Engineer: The target is the acylphosphatase from Roseivivax, and the binder is an 87-residue minibinder.

Target sequence: MAEIAAKVTVRGKVQGVGYRAYVQEKAAGAHVRGWVRNAEDGSVEALLAGEALDIEKVVQEMRGGPSGAQVEDVQSAPASTDEARGCKDLVVRQ

Starting binder sequence: MSFEEFLERAERELSKEMREEFGDDGLRLNIKYDPDERIIKIYVYYGGETFVADVDVEDPSEEIYEEIFEDLRRAHRYQLKLLKQQQ

The predicted pose of the binder on its target:
Amino acid sequence: MAEIAAKVTVRGKVQGVGYRAYVQEKAAGAHVRGWVRNAEDGSVEALLAGEALDIEKVVQEMRGGPSGAQVEDVQSAPASTDEARGCKDLVVRQ
Amino acid sequence: MSFEEFLERAERELSKEMREEFGDDGLRLNIKYDPDERIIKIYVYYGGETFVADVDVEDPSEEIYEEIFEDLRRAHRYQLKLLKQQQ
Repeated sequence: MAEIAAKVTVRGKVQGVGYRAYVQEKAAGAHVRGWVRNAEDGSVEALLAGEALDIEKVVQEMRGGPSGAQVEDVQSAPASTDEARGCKDLVVRQ
Repeated sequence: MSFEEFLERAERELSKEMREEFGDDGLRLNIKYDPDERIIKIYVYYGGETFVADVDVEDPSEEIYEEIFEDLRRAHRYQLKLLKQQQ
């Protein structure tokens, strides 16, 4: 089994609308672990670790977001699986 | 072929593929085995940053080297895909 990591930054009206809980729900359904947090610049940042196809599923769900969100941009970059060390599921960080 | 020799060859072959696709733009690849975790780690170095993927290897017998190589290549190809999307 191969596990990779992606760091995903989501911009738009995405804080204060249940976005992090939405990502947590979708990641659990796709067996993706890692973390998600609100960033100081108003974006939501997620570290996703799992199989490539599962990560792609979560990223596609993140493009839509929950009903209160207005997602304007989703950017993915490679990351290190070491950044998800100790995360057994997708945890919300402050 | 020993597992160490296999990994050295895999690193050379995947590095060659990477150079052919991206050129020598400061991308470097290193593949190392962690025997305690039973994980092959794929390190990609770019722009002063390091990206890591993991490939589980329960029993590194020669009979499964081809399968291991395909897993390494798939993981590495996805790292490269994400790098392209970043640009």

Analyst: Every structure and every effect discussed here is computed from modelled interfaces; nothing has been measured in an experiment.

Engineer: The first round combines Phe51→Met, Val55→Leu and Gln85→Leu on the starting design. What happens?

Analyst: Together they are predicted to be strongly harmful, so the start remains the best design so far. In it, Phe51, on the binder's third strand, lies against the target's Pro78 and Ala79, while Val55 on the same strand covers Ala2. Gln85, on the second helix, only grazes Ser76. With the substitutions, the model can't settle on how the two proteins dock, so the new contacts can't be read. Losing the flat aromatic ring at 51 may contribute, but the three changes aren't separated.

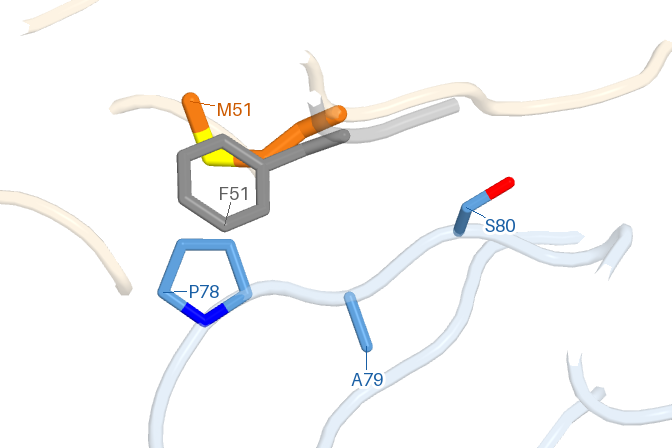
Binder Phe51→Met beside the target's Pro78, Ala79 and Ser80, with the old side chain in gray, the new one in orange and target residues in blue. In every panel, a dashed line is a polar contact in that particular model; the text follows the consensus of the predictions, so the two can differ.

Engineer: The next round keeps an aromatic residue at that position: Phe51→Trp, plus Lys81→Ala and Leu83→Gln on helix 2.

Analyst: That variant is much less likely to bind, by the model, and is dropped. Lys81 forms a salt bridge with the target's Glu56, and Leu83 sits against Pro78. Alanine has no charge to offer Glu56, which is a plausible part of the loss. Again no docked arrangement is trustworthy, so what Trp51 does is unknown.

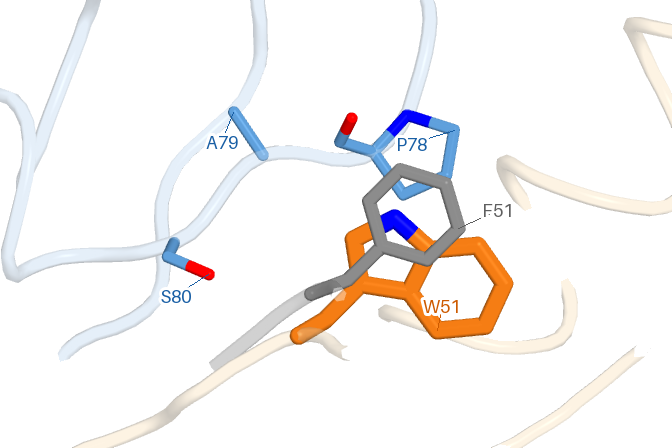
Binder Phe51→Trp beside the target's Pro78, Ala79 and Ser80.

Engineer: Now three milder substitutions: Ala53→Ser on strand 3, with Asp71→Asn and Leu82→Ile on helix 2.

Analyst: Mild or not, the set is predicted to be highly deleterious, and the starting design stands. Ala53 rests on the target's Ile4, Asp71 lies only loosely near Met1 and Ala2, and Leu82 covers Ala6, Ala77 and Pro78. Serine puts a polar group next to greasy Ile4, which may cost something. The old contacts don't really explain so large a drop, and the new ones are too uncertain to use.

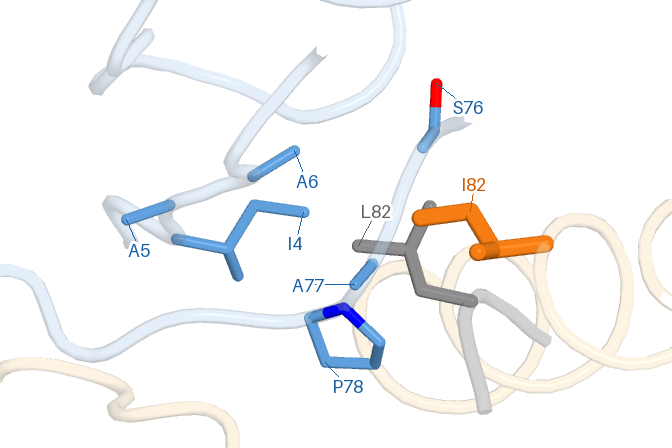
Binder Leu82→Ile near the target's Ile4, Ala5, Ala6, Ser76, Ala77 and Pro78.

Engineer: Next come Lys41→Glu on strand 2, Asp54→Trp on strand 3 and Asp71→His on helix 2.

Analyst: Predicted binding is sharply diminished, and none of the three is kept. Lys41 makes a salt bridge with the target's Asp82, so glutamate there would set negative against negative, a likely penalty. Asp54 is a mixed case: its backbone pairs with that of Glu3 and it hydrogen-bonds to Thr81, yet its negative charge sits close to Glu3's. Tryptophan's effect there can't be judged, because the model finds no reliable docking.

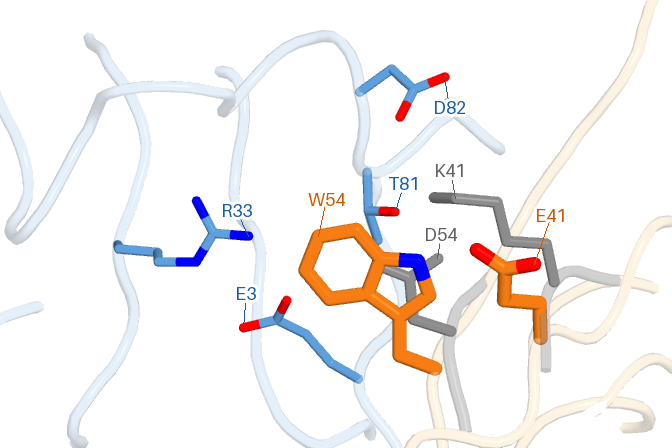
Binder Asp54→Trp and Lys41→Glu near the target's Glu3, Arg33, Thr81 and Asp82.

Engineer: The following round stays on helix 2 with Gln79→Met, Lys81→Arg and Leu82→Arg.

Analyst: This one is predicted to be severely harmful, leaving the best design so far unchanged. Gln79 makes only slight contact with Pro78, and Lys81→Arg at least preserves the positive charge facing Glu56. Leu82→Arg is the more drastic swap, since it brings a charge to the nonpolar patch of Ala6, Ala77 and Pro78. That is a reasonable suspect, though the complex is not modelled confidently enough to confirm it.

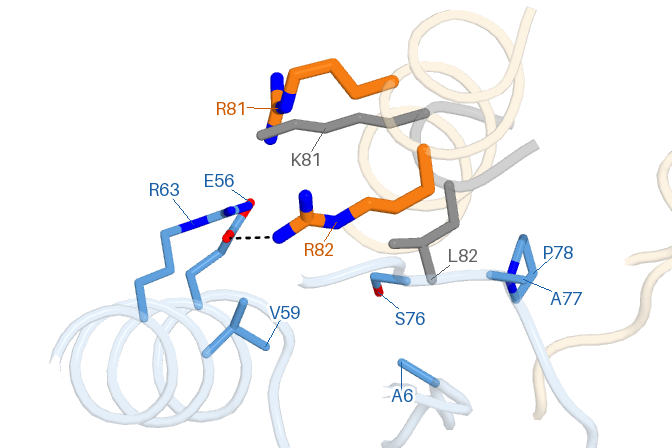
Binder Leu82→Arg and Lys81→Arg near the target's Ala6, Glu56, Val59, Arg63, Ser76, Ala77 and Pro78.

Engineer: Position 54 comes up again, this time as Asp54→Asn, paired with Gln86→Ser near the end of helix 2.

Analyst: The pair is predicted to boost binding by a large margin, and both substitutions carry forward. Asn54 keeps the backbone pairing with Glu3 and the hydrogen bond to Thr81, but no longer holds a negative charge near Glu3. Relief of that repulsion is the likeliest reason. Ser86 still touches Ala77, as Gln86 did, and the binder's Ala75 now reaches Ile4.

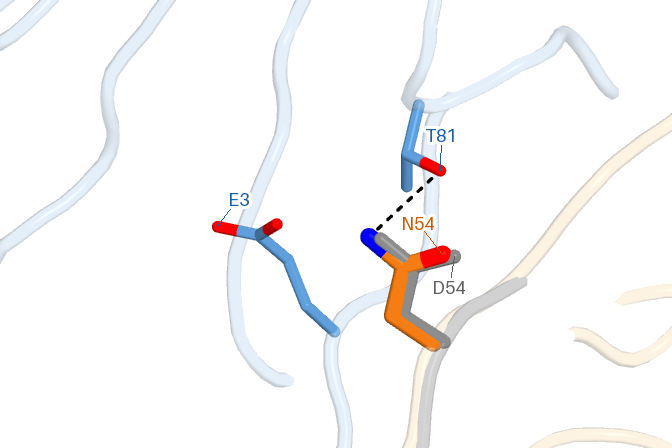
Binder Asp54→Asn near the target's Glu3 and Thr81.

Engineer: On that new design, the next round tries Glu49→Lys on strand 3 and Gln79→Tyr on helix 2.

Analyst: By the model, the double variant is far less likely to bind, so it goes no further. The contacts make this surprising. Tyr79 gains packing on Ile4 and Pro78, and its side chain hydrogen-bonds to the backbone of Ala5 and Ala79. Elsewhere, Lys41 loses its salt bridge with Asp82, and Val52 loses a backbone hydrogen bond with Ala79. Residue 49 has no steady target contact in either form. Whether those losses account for the size of the drop is unclear.

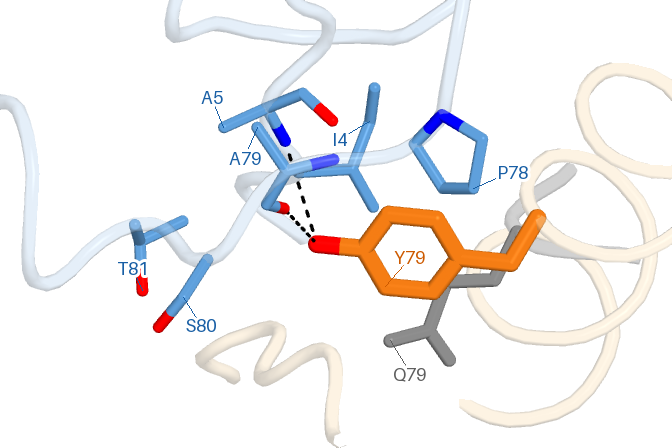
Binder Gln79→Tyr near the target's Ile4, Ala5, Pro78, Ala79, Ser80 and Thr81.

Engineer: What about Phe51→Tyr together with Leu82→Gln?

Analyst: A large loss is predicted, and the best design so far still has Phe51 and Leu82. Tyrosine keeps the aromatic ring that faces Pro78 and Ala79. Glutamine, however, swaps a greasy side chain for a polar one against Ala6, Ala77 and Pro78, which is the more probable problem. The docking is too uncertain to show what either new residue touches.

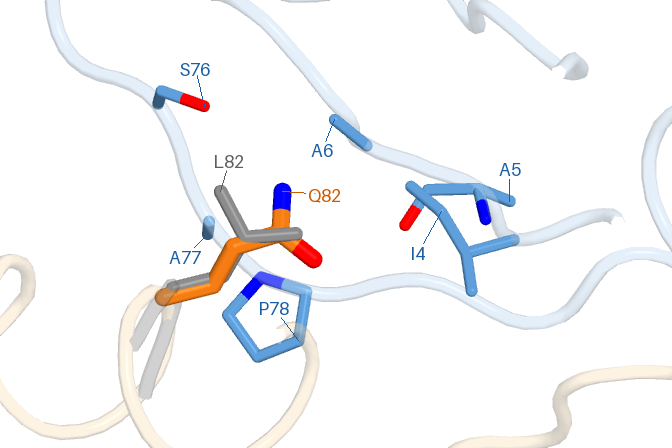
Binder Leu82→Gln near the target's Ile4, Ala5, Ala6, Ser76, Ala77 and Pro78.

Engineer: This round puts back two original residues, Asn54→Asp and Ser86→Gln, and adds Ser15→Glu on helix 1.

Analyst: It is predicted to be strongly deleterious, so Asn54 and Ser86 stay. Asp54 retains the backbone pairing with Glu3 and the hydrogen bond to Thr81, and Gln86 still rests on Ala77. Residue 15 has no steady contact with the target. What disappears is Ala75's contact with Ile4. Restoring a negative charge in Glu3's neighborhood fits the result, but the three substitutions arrive together.

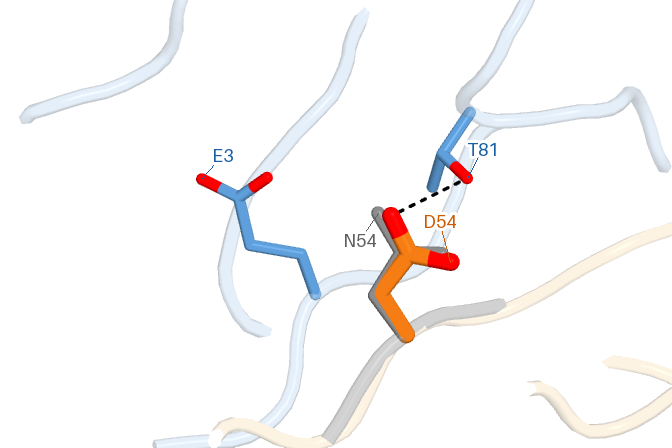
Binder Asn54→Asp near the target's Glu3 and Thr81.

Engineer: Next are Val55→Leu on strand 3, and Ala75→Phe and Tyr78→Lys on helix 2.

Analyst: Prediction puts this trio well below the best design so far, which is kept. Val55 covers Ala2, Ala75 touches Ile4, and Tyr78 spreads over Ile4, Ala52, Ile55 and Glu56. Phenylalanine is far bulkier than alanine and may not fit where Ala75 sits. The model offers no dependable docking to test that idea.

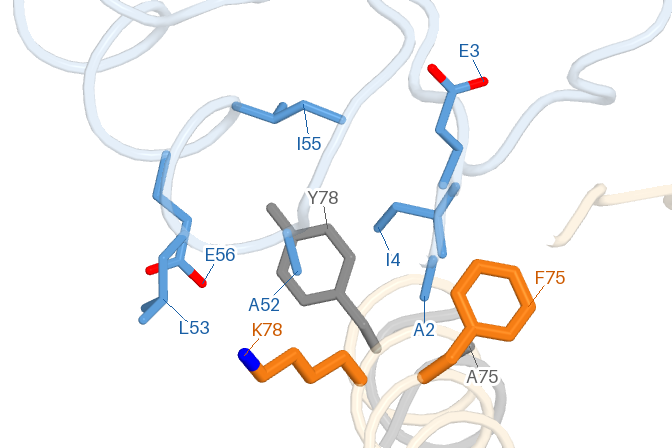
Binder Tyr78→Lys and Ala75→Phe near the target's Ala2, Glu3, Ile4, Ala52, Leu53, Ile55 and Glu56.

Engineer: Tyr78 changes again, now Tyr78→Gly, with Phe51→Tyr and Ile42→Leu on strand 2. Glycine looks like a lot of contact to give up.

Analyst: Even so, the combination is predicted to be beneficial, and all three substitutions are carried forward. Gly78 does surrender nearly all of Tyr78's contact, and Val52's backbone hydrogen bond with Ala79 goes too. In return, the binder's Arg74 forms a salt bridge with Glu51, and Gln79 settles on Ile4. That new pairing of opposite charges may help offset the losses. Tyr51 holds the same contacts with Pro78 and Ala79 as Phe51, while residue 42 has no steady target contact.

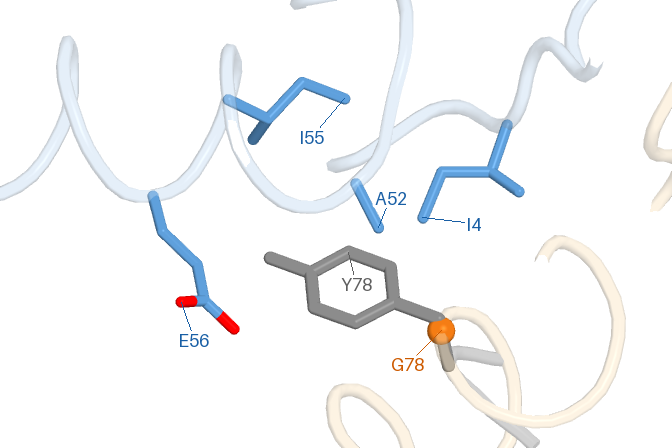
Binder Tyr78→Gly near the target's Ile4, Ala52, Ile55 and Glu56.

Engineer: With those in place, the next round takes three positions on strand 3: Val52→Thr, Asn54→Gly and Asp56→Trp.

Analyst: The set is predicted to diminish binding greatly and is rejected. Thr52 still packs on Ser80 and keeps its backbone pairing with Thr81. Trp56 keeps its backbone bond to Met1 and even adds packing there. Gly54 keeps only the backbone pairing with Glu3; with no side chain, it loses the hydrogen bond and packing at Thr81. That loss is the clearest candidate, but it isn't isolated.

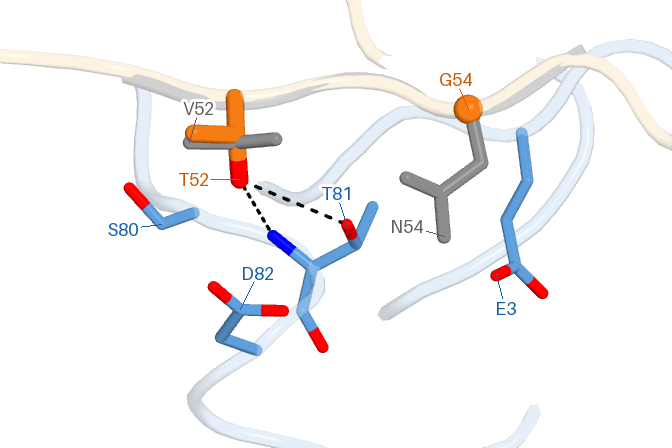
Binder Val52→Thr and Asn54→Gly near the target's Glu3, Ser80, Thr81 and Asp82.

Engineer: Then helix 2 again: Arg74→Tyr, Gln79→Glu and Lys81→Leu.

Analyst: Much less likely to bind, the model says, so the three are discarded. Arg74 and Lys81 hold salt bridges with the target's Glu51 and Glu56. This round removes both positive charges and adds a negative one at 79, a poor match for an acidic stretch of target. That reading rests on the old contacts, as the new complex has no reliable docking.

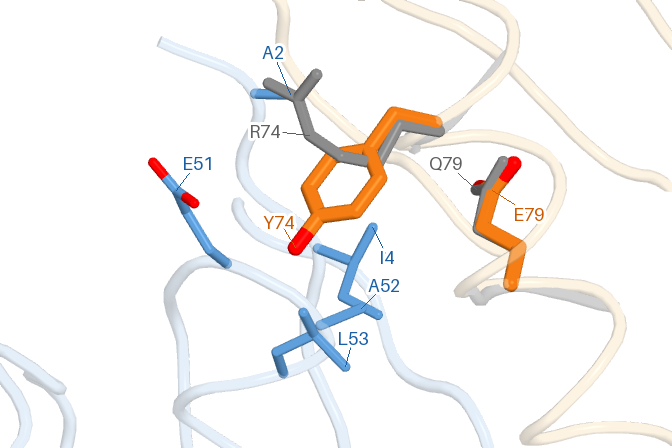
Binder Arg74→Tyr and Gln79→Glu near the target's Ala2, Ile4, Glu51, Ala52 and Leu53.

Engineer: Suppose two earlier residues return to the best design so far: Asn54→Asp and Gly78→Tyr.

Analyst: The reversal is predicted to be harmful, though less drastically than many others, and Asn54 and Gly78 remain. Tyr78 recovers its packing on Ile4, Ala52, Ile55 and Glu56, yet Arg74 loses its salt bridge with Glu51 and Gln79 leaves Ile4. Asp54 keeps its bonds but again places like charge close to Glu3, a likely part of the cost.

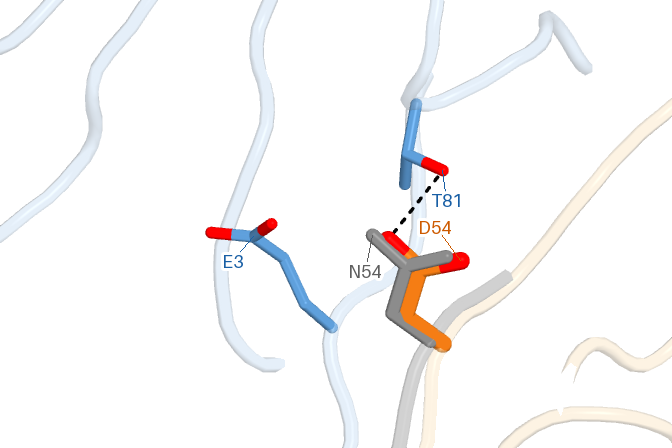
Binder Asn54→Asp near the target's Glu3 and Thr81.

Engineer: Now larger side chains: Val52→Leu and Ala53→Gln on strand 3, with Leu82→Phe on helix 2.

Analyst: A heavy loss is predicted, and the best design so far is untouched. Val52 packs on Ser80, Ala53 on Ile4, and Leu82 on Ala6 and Pro78. All three replacements are bigger, so crowding is a fair guess. With no trustworthy docking, it isn't possible to say which one matters most.

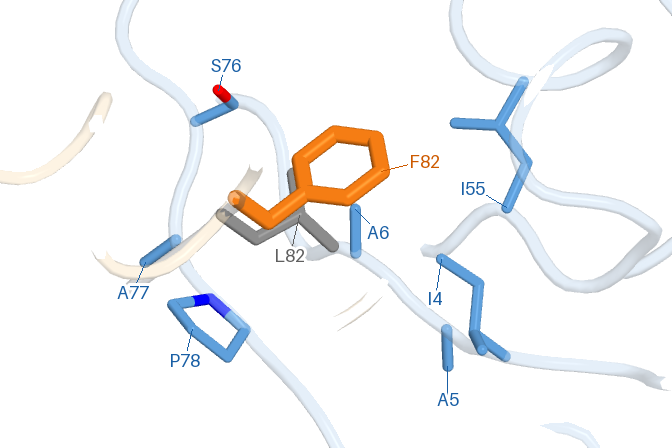
Binder Leu82→Phe near the target's Ile4, Ala5, Ala6, Ile55, Ser76, Ala77 and Pro78.

Engineer: The next set is Glu37→Asp in a loop, Asp56→Gln on strand 3 and Asp71→His on helix 2.

Analyst: This is predicted to be very damaging, and nothing from it is retained. Glu37 makes a salt bridge with the target's Arg85; aspartate has the same charge but a shorter side chain, and the bridge disappears. Arg74's bridge to Glu51 is lost as well. Gln56 keeps the backbone pairing with Met1, and His71 still brushes Ala2. Fewer charge pairs would fit the decline.

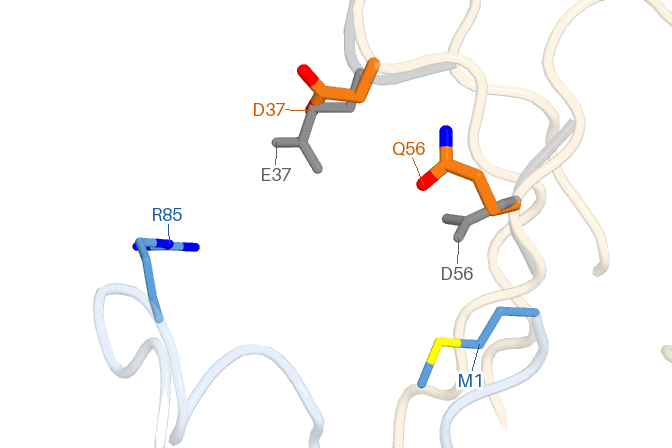
Binder Asp56→Gln and Glu37→Asp near the target's Met1 and Arg85.

Engineer: Gln79→Tyr returns, this time with Ile40→Ala on strand 2 and Glu67→Lys on helix 2. Does it fare as it did before?

Analyst: No, here the set is predicted to be helpful, and all three substitutions join the best design so far. Tyr79 packs on Ile4, Pro78 and Ala79, and its side chain hydrogen-bonds to the backbone of Ala5 and Ala79. An aromatic residue with a hydroxyl suits that mix of greasy surface and exposed backbone. Lys41 loses its bridge to Asp82, as in the earlier attempt. One difference is that residue 78 is now glycine rather than tyrosine, which may leave more room, though the companions differ too. Residues 40 and 67 have no steady target contact.

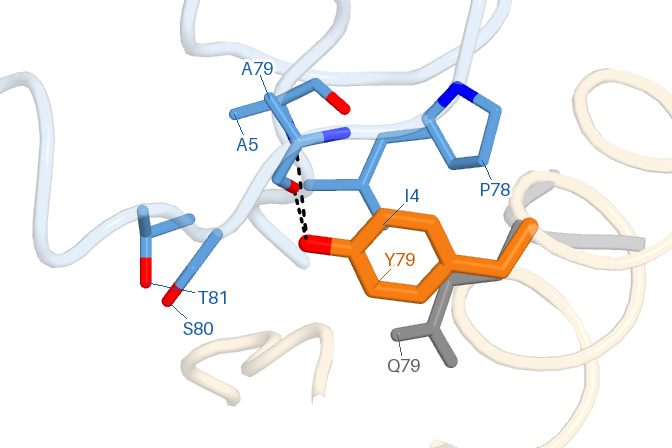
Binder Gln79→Tyr near the target's Ile4, Ala5, Pro78, Ala79, Ser80 and Thr81.

Engineer: And Tyr51→Phe, Arg74→Gln and Leu83→Phe on top of that?

Analyst: They are predicted to be deleterious, by a clear but not extreme margin, so they are left out. Phe51 keeps the contacts with Pro78 and Ala79, and Phe83 still covers Pro78. Gln74, being uncharged, can't hold the salt bridge with Glu51, which is the most visible loss. Asn54 gains a hydrogen bond to Glu3 and Asp71 packs on Ala2, but these don't make up the difference in the prediction.

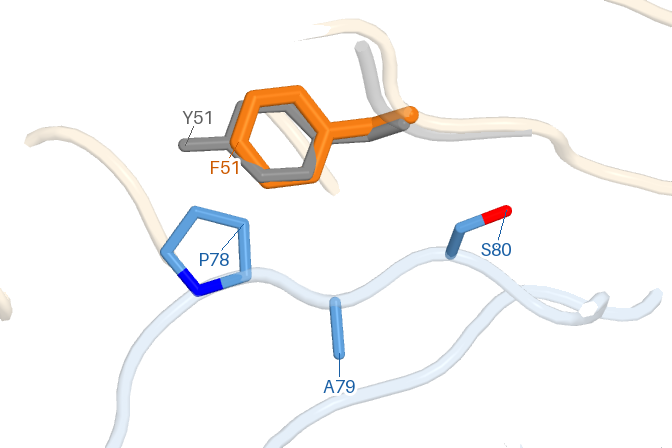
Binder Tyr51→Phe near the target's Pro78, Ala79 and Ser80.

Engineer: Which design finishes on top, then?

Analyst: The one with Tyr79 and Gly78. Relative to the start it carries Ile40→Ala, Ile42→Leu, Phe51→Tyr, Asp54→Asn, Glu67→Lys, Tyr78→Gly, Gln79→Tyr and Gln86→Ser. It is predicted to bind far better than the starting design, and its docking is modelled with confidence.

Final binder sequence: MSFEEFLERAERELSKEMREEFGDDGLRLNIKYDPDERIAKLYVYYGGETYVANVDVEDPSEEIYEKIFEDLRRAHRGYLKLLKQSQ

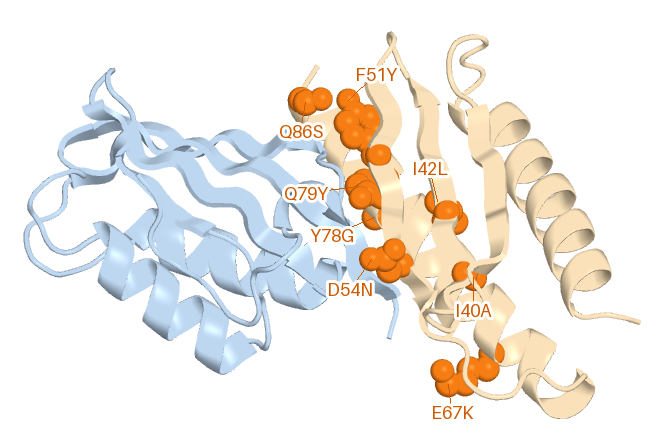
The whole final complex, with the target in pale blue, the binder in pale orange and the side chains that differ from the start as orange spheres.

Engineer: So what does this target want from a binder?

Analyst: The predictions favor a strand whose backbone pairs with the target's Met1, Glu3 and Thr81, flanked by a helix that covers the nonpolar surface. On the strand, position 54 favors a neutral, polar side chain: asparagine keeps the bond to Thr81, whereas aspartate brings a negative charge near Glu3 and does worse each time it returns. Position 51 favors a phenylalanine or tyrosine ring on Pro78 and Ala79. Position 53, against Ile4, appears to want a small, nonpolar residue, and valine is retained at 52 and 55.

On the helix, leucines at 82 and 83 suit Ala6, Ala77 and Pro78. Every replacement tried at 82, whether polar, charged, branched or aromatic, belongs to a losing set. Arg74 and Lys81 answer the acidic Glu51 and Glu56. Tyrosine at 79 is favored alongside glycine at 78, but not in the earlier setting with Tyr78 and Lys49. The Lys41 bridge to Asp82 seems dispensable, since the best design lacks it.

What to avoid, then, is added negative charge near Glu3, Glu51 or Glu56, polar or charged groups on the Ala6, Ala77 and Pro78 patch, and extra bulk at 53 or 75. Since substitutions always come in groups, these are leanings drawn from predictions, not proven effects of single residues.